# Refining a minibinder against a DUF1905 domain

A methionine sits in one loop of the target site, which also takes in a run of four glycines, several strands and a short stretch of helix. The target is a DUF1905 domain-containing protein from a Bacteroidota bacterium, possibly a single domain of it, and the binder is an 86-residue helical miniprotein.

Target sequence: MSQKKFKAKMINAGGGGMFLKVPYDVEKEYGKKNMIPVNVTFDGEPYRGSIVNMGDGPCLIILKAIREKIGKQEGDTVSITVEHDIAPRKVELPTEIKSLLNKNKSEKEYFNSIAFSHQKEYVKWITDAKREETKTARLEKMLMMLKEKKKNPTMK

Starting binder: SLLEVLSEEEIEAIMEAVKEQFKKLGIDMDEKEFKKLFNKQMKKGVKVMIKKGLKGLKKKKKMKFLYKYVMARMLEHLMEEEQKNQ

Backbone model:
Amino acid sequence: MSQKKFKAKMINAGGGGMFLKVPYDVEKEYGKKNMIPVNVTFDGEPYRGSIVNMGDGPCLIILKAIREKIGKQEGDTVSITVEHDIAPRKVELPTEIKSLLNKNKSEKEYFNSIAFSHQKEYVKWITDAKREETKTARLEKMLMMLKEKKKNPTMK
Amino acid sequence: SLLEVLSEEEIEAIMEAVKEQFKKLGIDMDEKEFKKLFNKQMKKGVKVMIKKGLKGLKKKKKMKFLYKYVMARMLEHLMEEEQKNQ
């Protein structure tokens, strides 16, 4: 649960976004090379996001809203704290979906491997059904879609 | 139009490079949504490049500029969407 503290200069990525270089070995610290979930502060302003590497080393994107809040721009130094965000990003599964997946191990493994946002799309699709008949049909379709490795319920 | 600056082949090469980088990052984006956002950001990137007086750059430098622009803007968009869920 270590917190890293450092200062970094805000740099422009060639006409677009603003970035802060991460000055330590993120793979050694977090066990991943890329898309590392983190809780950060930028001059004390909280931000929950990811460390990314776009080919020039690990960095953090600092969004315009945050830059405006801390009153800083390109070339300015930002004080940064970083903590690994190890809290599980689990979708709350209704009993019906949980039961379906527990009976179908391969589909459960696939469902757990797809992005959190896609998991939420499946759950919302099931829970939006107003009739039990519709919900049952969608559960059957969800299982078929997972067998076909579809990442969300709108894929064909 | 984008074709005033780059050929269709050059635009496709940039799109494939962005797709490859998204794959390395573990970003899974719907193909239609990806193309829509990519085209939007490419159009903006060409306008920025022209405003900066960079239209006369060699092909390799123009493609690098636009790749970096589009890549940064698409990532910024995805992270803004994630912030709405927090």

Nothing here is measured in a lab: every structure and every outcome comes from computation. Each variant is built on the working design, the best so far, and compared with it. All substitutions are in the binder.

## 1. E76A and Q86K

In comparison to the starting design, the binder carrying E76A and Q86K shows a predicted loss of affinity. The substitutions remove a negative charge from helix 3 and add a positive one at the C-terminus. Neither design has a reliable placement on the target, so contacts cannot explain the loss. The starting design remains the working design.

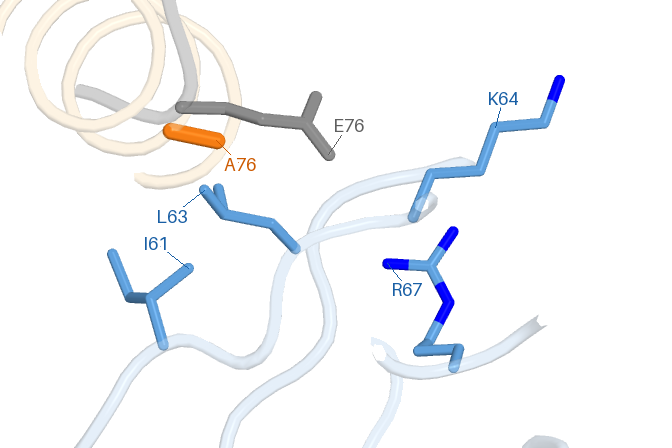
E76A near the target's Ile61, Leu63, Lys64 and Arg67, with the old side chain gray, the new one orange and target residues blue. Only one of the repeated predictions is pictured each time, with dashes for its possible hydrogen bonds; the text goes by what most predictions agree on, which may be fewer bonds.

## 2. I27T and M79R

Following I27T and M79R, the target is expected to be bound worse. Both trade a hydrophobic side chain for a polar one, in a loop and in helix 3 respectively. Lost nonpolar surface may matter, but the binder's position is still uncertain and neither substitution is tested alone. Both are dropped.

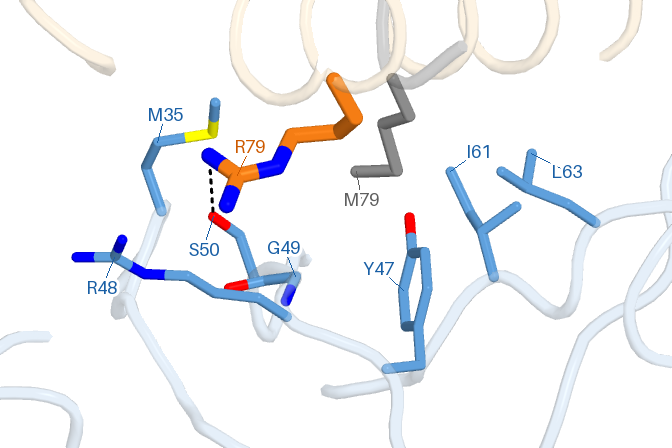
M79R with nearby target residues, including Met35, Tyr47, Ile61 and Leu63.

## 3. D28T and E80A

There is reason to expect that D28T and E80A together make binding neither stronger nor weaker. They remove acidic side chains from a loop and from helix 3, and no dependable pose emerges. The working design stays as it is.

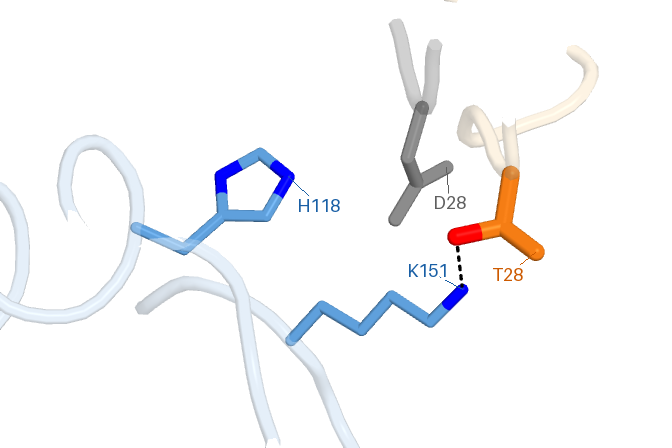
D28T with the target's His118 and Lys151.

## 4. Q21L

Judged against the working design, Q21L confers essentially no change in predicted binding. Gln21, in helix 1, has no assignable contacts, and the leucine only grazes the target's Asn53. Leucine's side chain cannot form hydrogen bonds, and so light a touch apparently adds little. It is not kept.

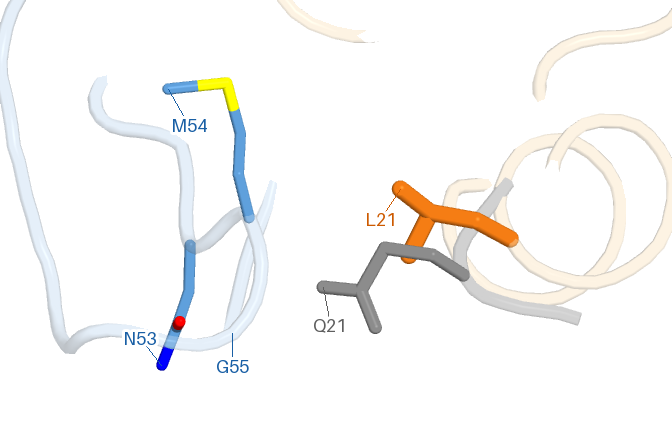
Q21L beside the target's Asn53, Met54 and Gly55.

## 5. L25F and E80P

With L25F and E80P, the variant is predicted to bind more weakly than the working design. Phenylalanine adds bulk to helix 1, while proline removes a backbone hydrogen-bond donor from helix 3. A disturbed helix is a plausible cause, though there is no trustworthy complex in which to check. Neither substitution is retained.

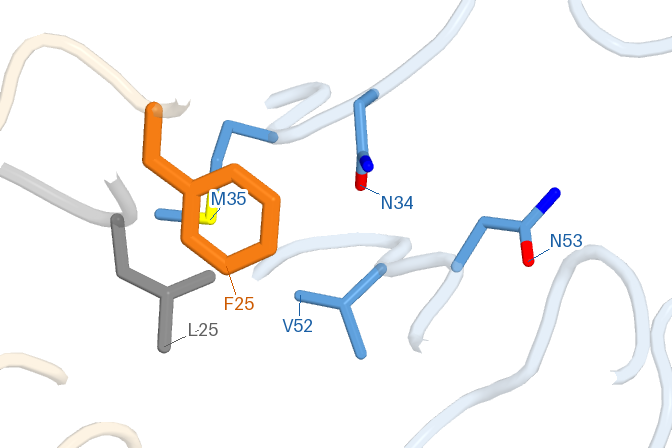
L25F with the target's Asn34, Met35, Val52 and Asn53.

## 6. Q86N

For Q86N, the computed call is no real difference. The binder's last residue keeps its amide and becomes one methylene shorter, a mild change that leaves the pose unresolved. Gln86 stays.

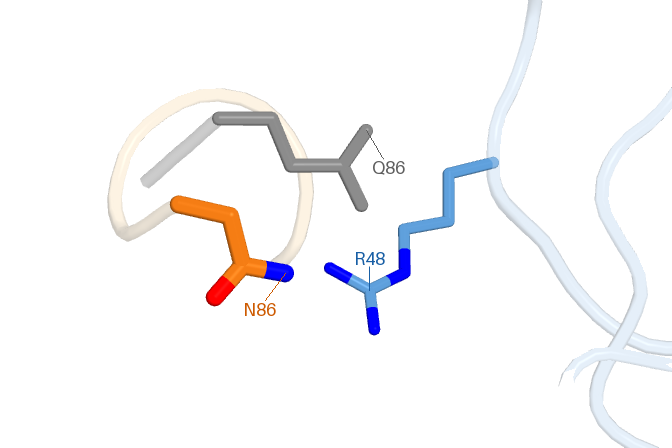
Q86N and the target's Arg48.

## 7. E76D

In comparison to the working design, the binder carrying E76D loses predicted affinity. Aspartate keeps the charge of this helix 3 residue but has less reach and is less favorable in a helix. Either could matter, although no contacts can be assigned before or after. Charge alone seems insufficient here, and Glu76 stays.

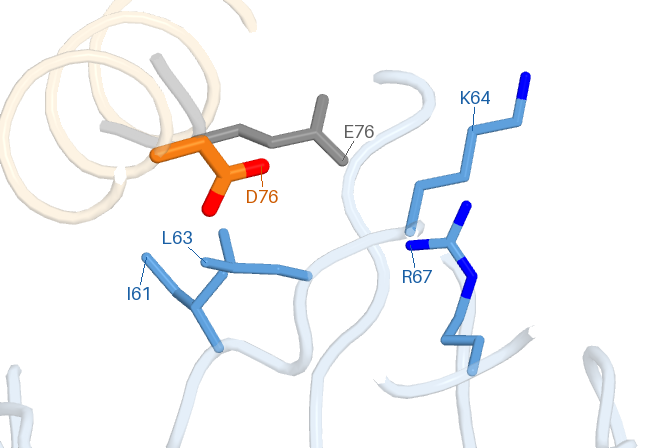
E76D near the target's Ile61, Leu63, Lys64 and Arg67.

## 8. K68N and E82Y

Following K68N and E82Y, the model expects the target to be bound worse. Helix 3 gives up two charged, helix-friendly residues for a short amide and an aromatic ring. With the binder still lacking a settled position, the cause is unclear. The pair is discarded.

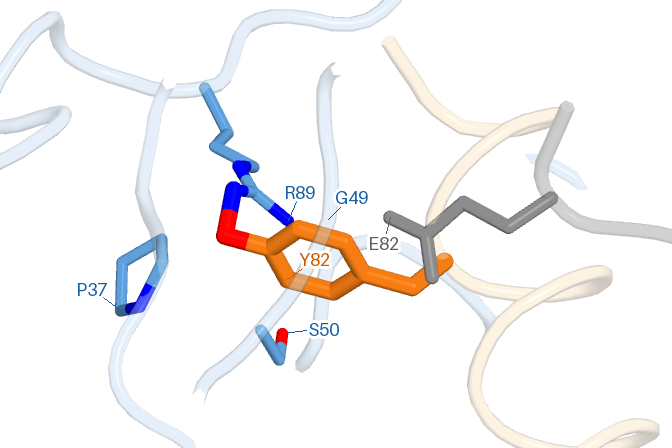
E82Y with the target's Pro37, Gly49, Ser50 and Arg89.

## 9. Q21R and R73N

There is reason to expect that Q21R and R73N make binding stronger. The binder now takes a defined position. Arg21, in helix 1, hydrogen-bonds to the backbone of the target's Asn53 and rests against Met54. Asn73, in helix 3, lies against the target's Gly16 and hydrogen-bonds to the backbone of Gly17.

Arginine offers a long nonpolar stem and a hydrogen-bonding tip, the latter missing from the leucine tried earlier. Asparagine's compact amide suits a glycine loop, where backbone is all there is to bind. Both are plausible contributors, and the credit cannot be divided. This variant becomes the working design.

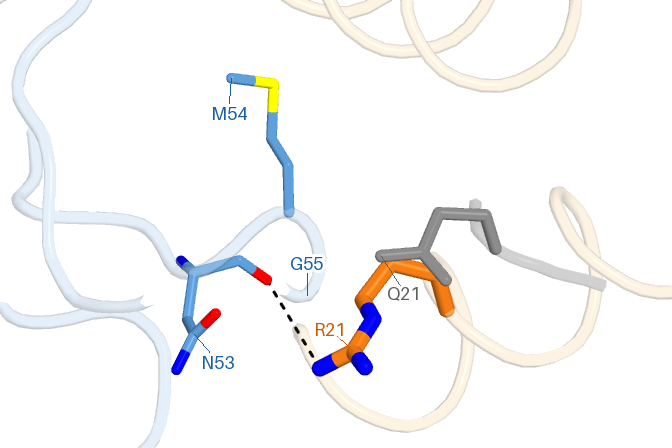
Q21R beside the target's Asn53, Met54 and Gly55.

## 10. L75T

Judged against the new working design, L75T confers diminished binding in the prediction. Leu75, in helix 3, packs against the target's Met54 and Ile61, and with threonine the pose becomes uncertain. A shorter, partly polar side chain probably cannot cover this hydrophobic patch, and it also suits a helix less well. Leu75 is retained.

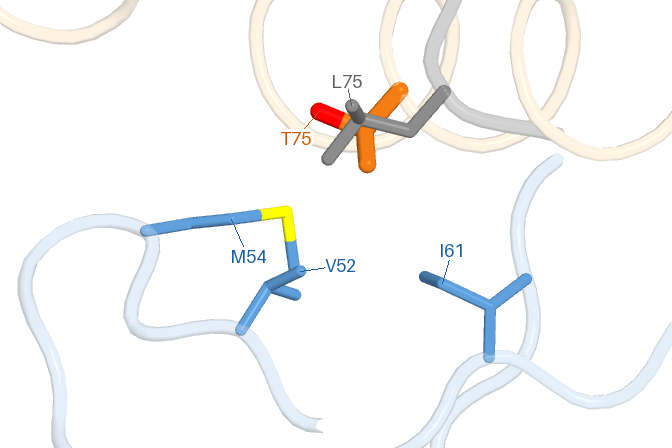
L75T with the target's Val52, Met54 and Ile61.

## 11. E76D and E80T

Set beside the working design, the variant with E76D and E80T is predicted to bind far more weakly. In the working design, Glu76 lies against the target's Ile61, hydrogen-bonds to the backbone of Lys64 and forms a salt bridge with Arg67. Glu80, a turn further along helix 3, leans on the target's Leu63.

Shortening both side chains leaves no reliable pose. Aspartate may fall short of the partners that glutamate reaches, which fits variant 7, but E80T could share the blame. Both glutamates stay.

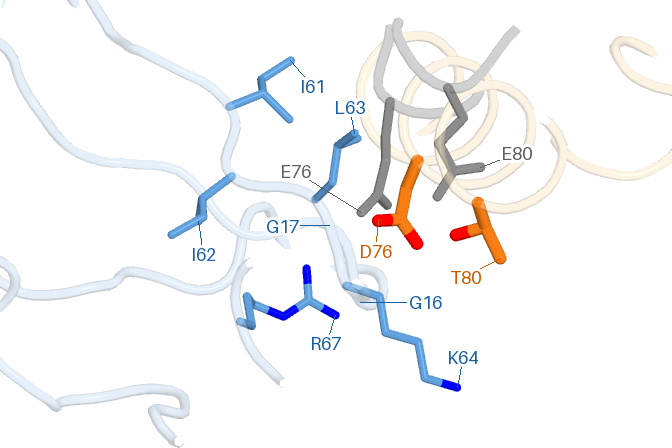
E76D and E80T with the target's Gly16, Gly17 and the stretch from Ile61 to Arg67.

## 12. E20K and A72V

For E20K and A72V, the computed call is far better. Position 20, in helix 1, makes no lasting contact with the target as either glutamate or lysine. In helix 3, Ala72 packs only on the target's Met54, whereas Val72 also reaches Ala13, Gly17 and Phe19. The binder's Asn73 loses its hydrogen bond to Gly17.

Valine's extra methyl groups appear to fill space between the glycine loop and Met54. That is the more visible explanation, but the charge reversal at position 20 may help too. Both substitutions enter the working design.

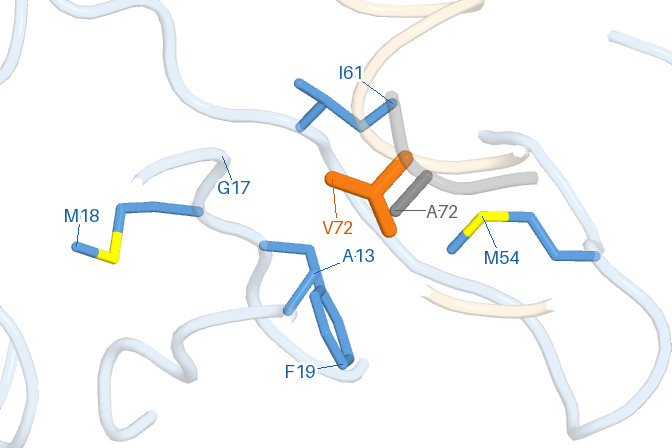
A72V among the target's Ala13, Gly17, Met18, Phe19, Met54 and Ile61.

## 13. Y69A

In comparison to the working design, the binder carrying Y69A shows a predicted gain in affinity. Tyr69, in helix 3, lies against the target's Gly14 and Gly15. Alanine keeps the Gly14 contact, and its own backbone hydrogen-bonds to the backbone of Ala13.

Other contacts shift too. The binder's Asn73 bonds to the backbone of the target's Gly15, Val72 reaches Ile61, and the backbone of Lys24 bonds to Asn34, while Leu25 loses touch with Val52. Removing the ring seems to let the helix settle closer to the glycine loop. Y69A is carried forward.

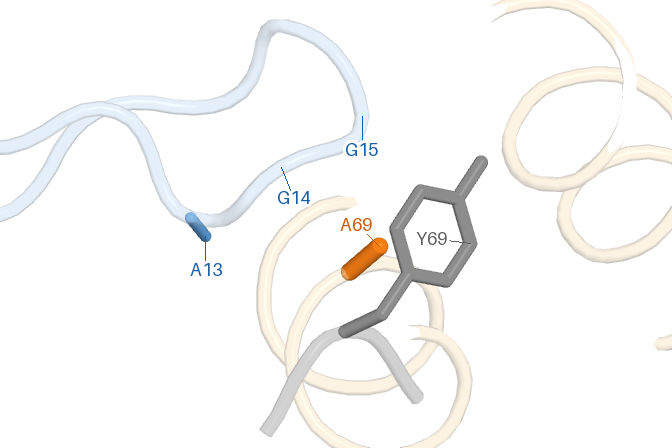
Y69A against the target's Ala13, Gly14 and Gly15.

## 14. R21K and E76P

Following R21K and E76P, the target is predicted to be bound far worse. In the working design, Arg21 engages the target's Asn53 and Met54, while Glu76 packs on Leu63 and holds its polar links to Lys64 and Arg67. The variant has no dependable pose.

Lysine keeps arginine's charge but has fewer hydrogen-bond donors. Proline removes the carboxylate and is likely to kink helix 3. Either could account for the loss, and both are rejected.

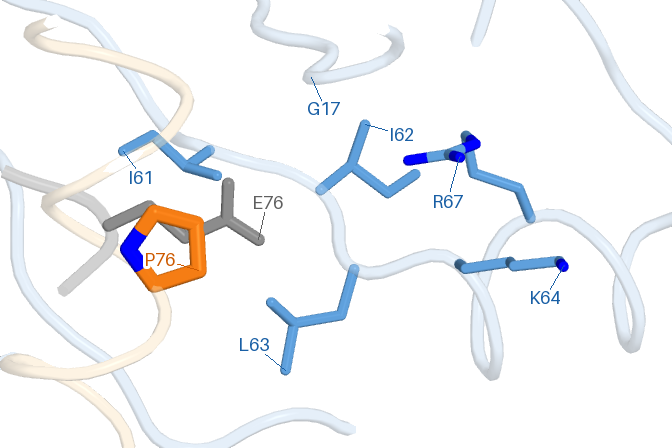
E76P near the target's Gly17, Ile61, Leu63, Lys64 and Arg67.

## 15. G45V

There is reason to expect that G45V makes binding stronger. Gly45, in helix 2, has no persistent target contact. Valine just brushes the target's Gly15, while the binder's Val48 stops packing on that same residue. This exchange does little to explain the gain. Replacing a flexible glycine may instead steady the helix or improve the binder's internal packing. G45V is kept.

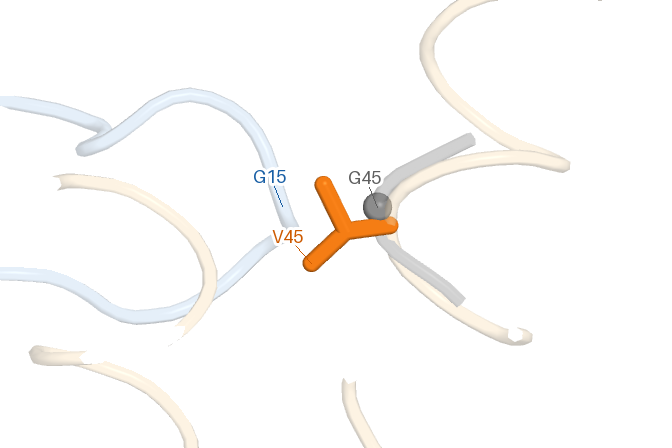
G45V and the target's Gly15.

## The final design

Variant 15 is the best design overall. It carries E20K, Q21R, G45V, Y69A, A72V and R73N, has a confidently modelled interface, and is predicted to bind far better than the starting design.

Final binder: SLLEVLSEEEIEAIMEAVKKRFKKLGIDMDEKEFKKLFNKQMKKVVKVMIKKGLKGLKKKKKMKFLYKAVMVNMLEHLMEEEQKNQ

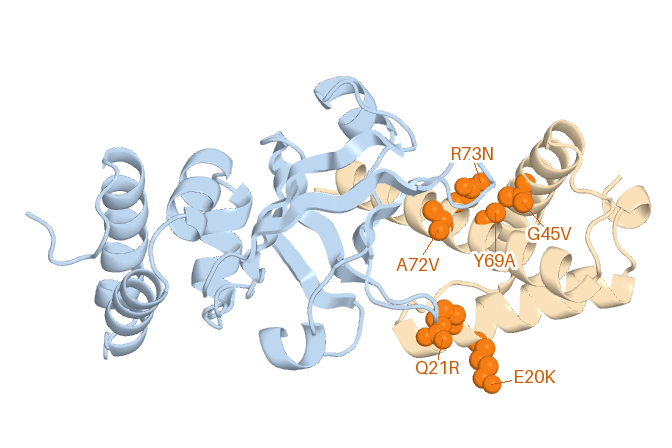
The final complex, with the target pale blue, the binder pale orange and side chains that differ from the start as orange spheres.

## What this target wants from a binder

The predictions favor a helix that runs between the target's glycine loop and its hydrophobic patch. Met54 is the hub, met by the binder's Arg21, Lys68, Met71, Val72 and Leu75, with Tyr67 bonding to its backbone. Leu75 and Met79 cover the target's Ile61. Nonpolar side chains suit this patch, with valine at 72 and leucine over threonine at 75.

Against the glycine loop, the models favor compact residues: alanine at 69, and asparagine at 73, which in the final design bonds to the backbones of Gly15 and Gly17. Valine is also preferred to glycine at 45, perhaps for the sake of the binder's own fold.

Around the edges, long polar side chains fit the modelled site. The binder's Arg21 reaches the backbone of the target's Asn53, Lys68 pairs with Asp56, and Glu76 links to Lys64 and Arg67. Glu80 and Gln83 extend the interface to the target's Leu63, Tyr47 and Arg48, though their individual worth is untested.

The predictions argue against a bulky ring at 69, a small polar residue at 75 and, less certainly, proline in helix 3. Above all, they favor keeping Glu76: every variant that replaces it fares worse, even when aspartate alone is swapped in and the charge is preserved.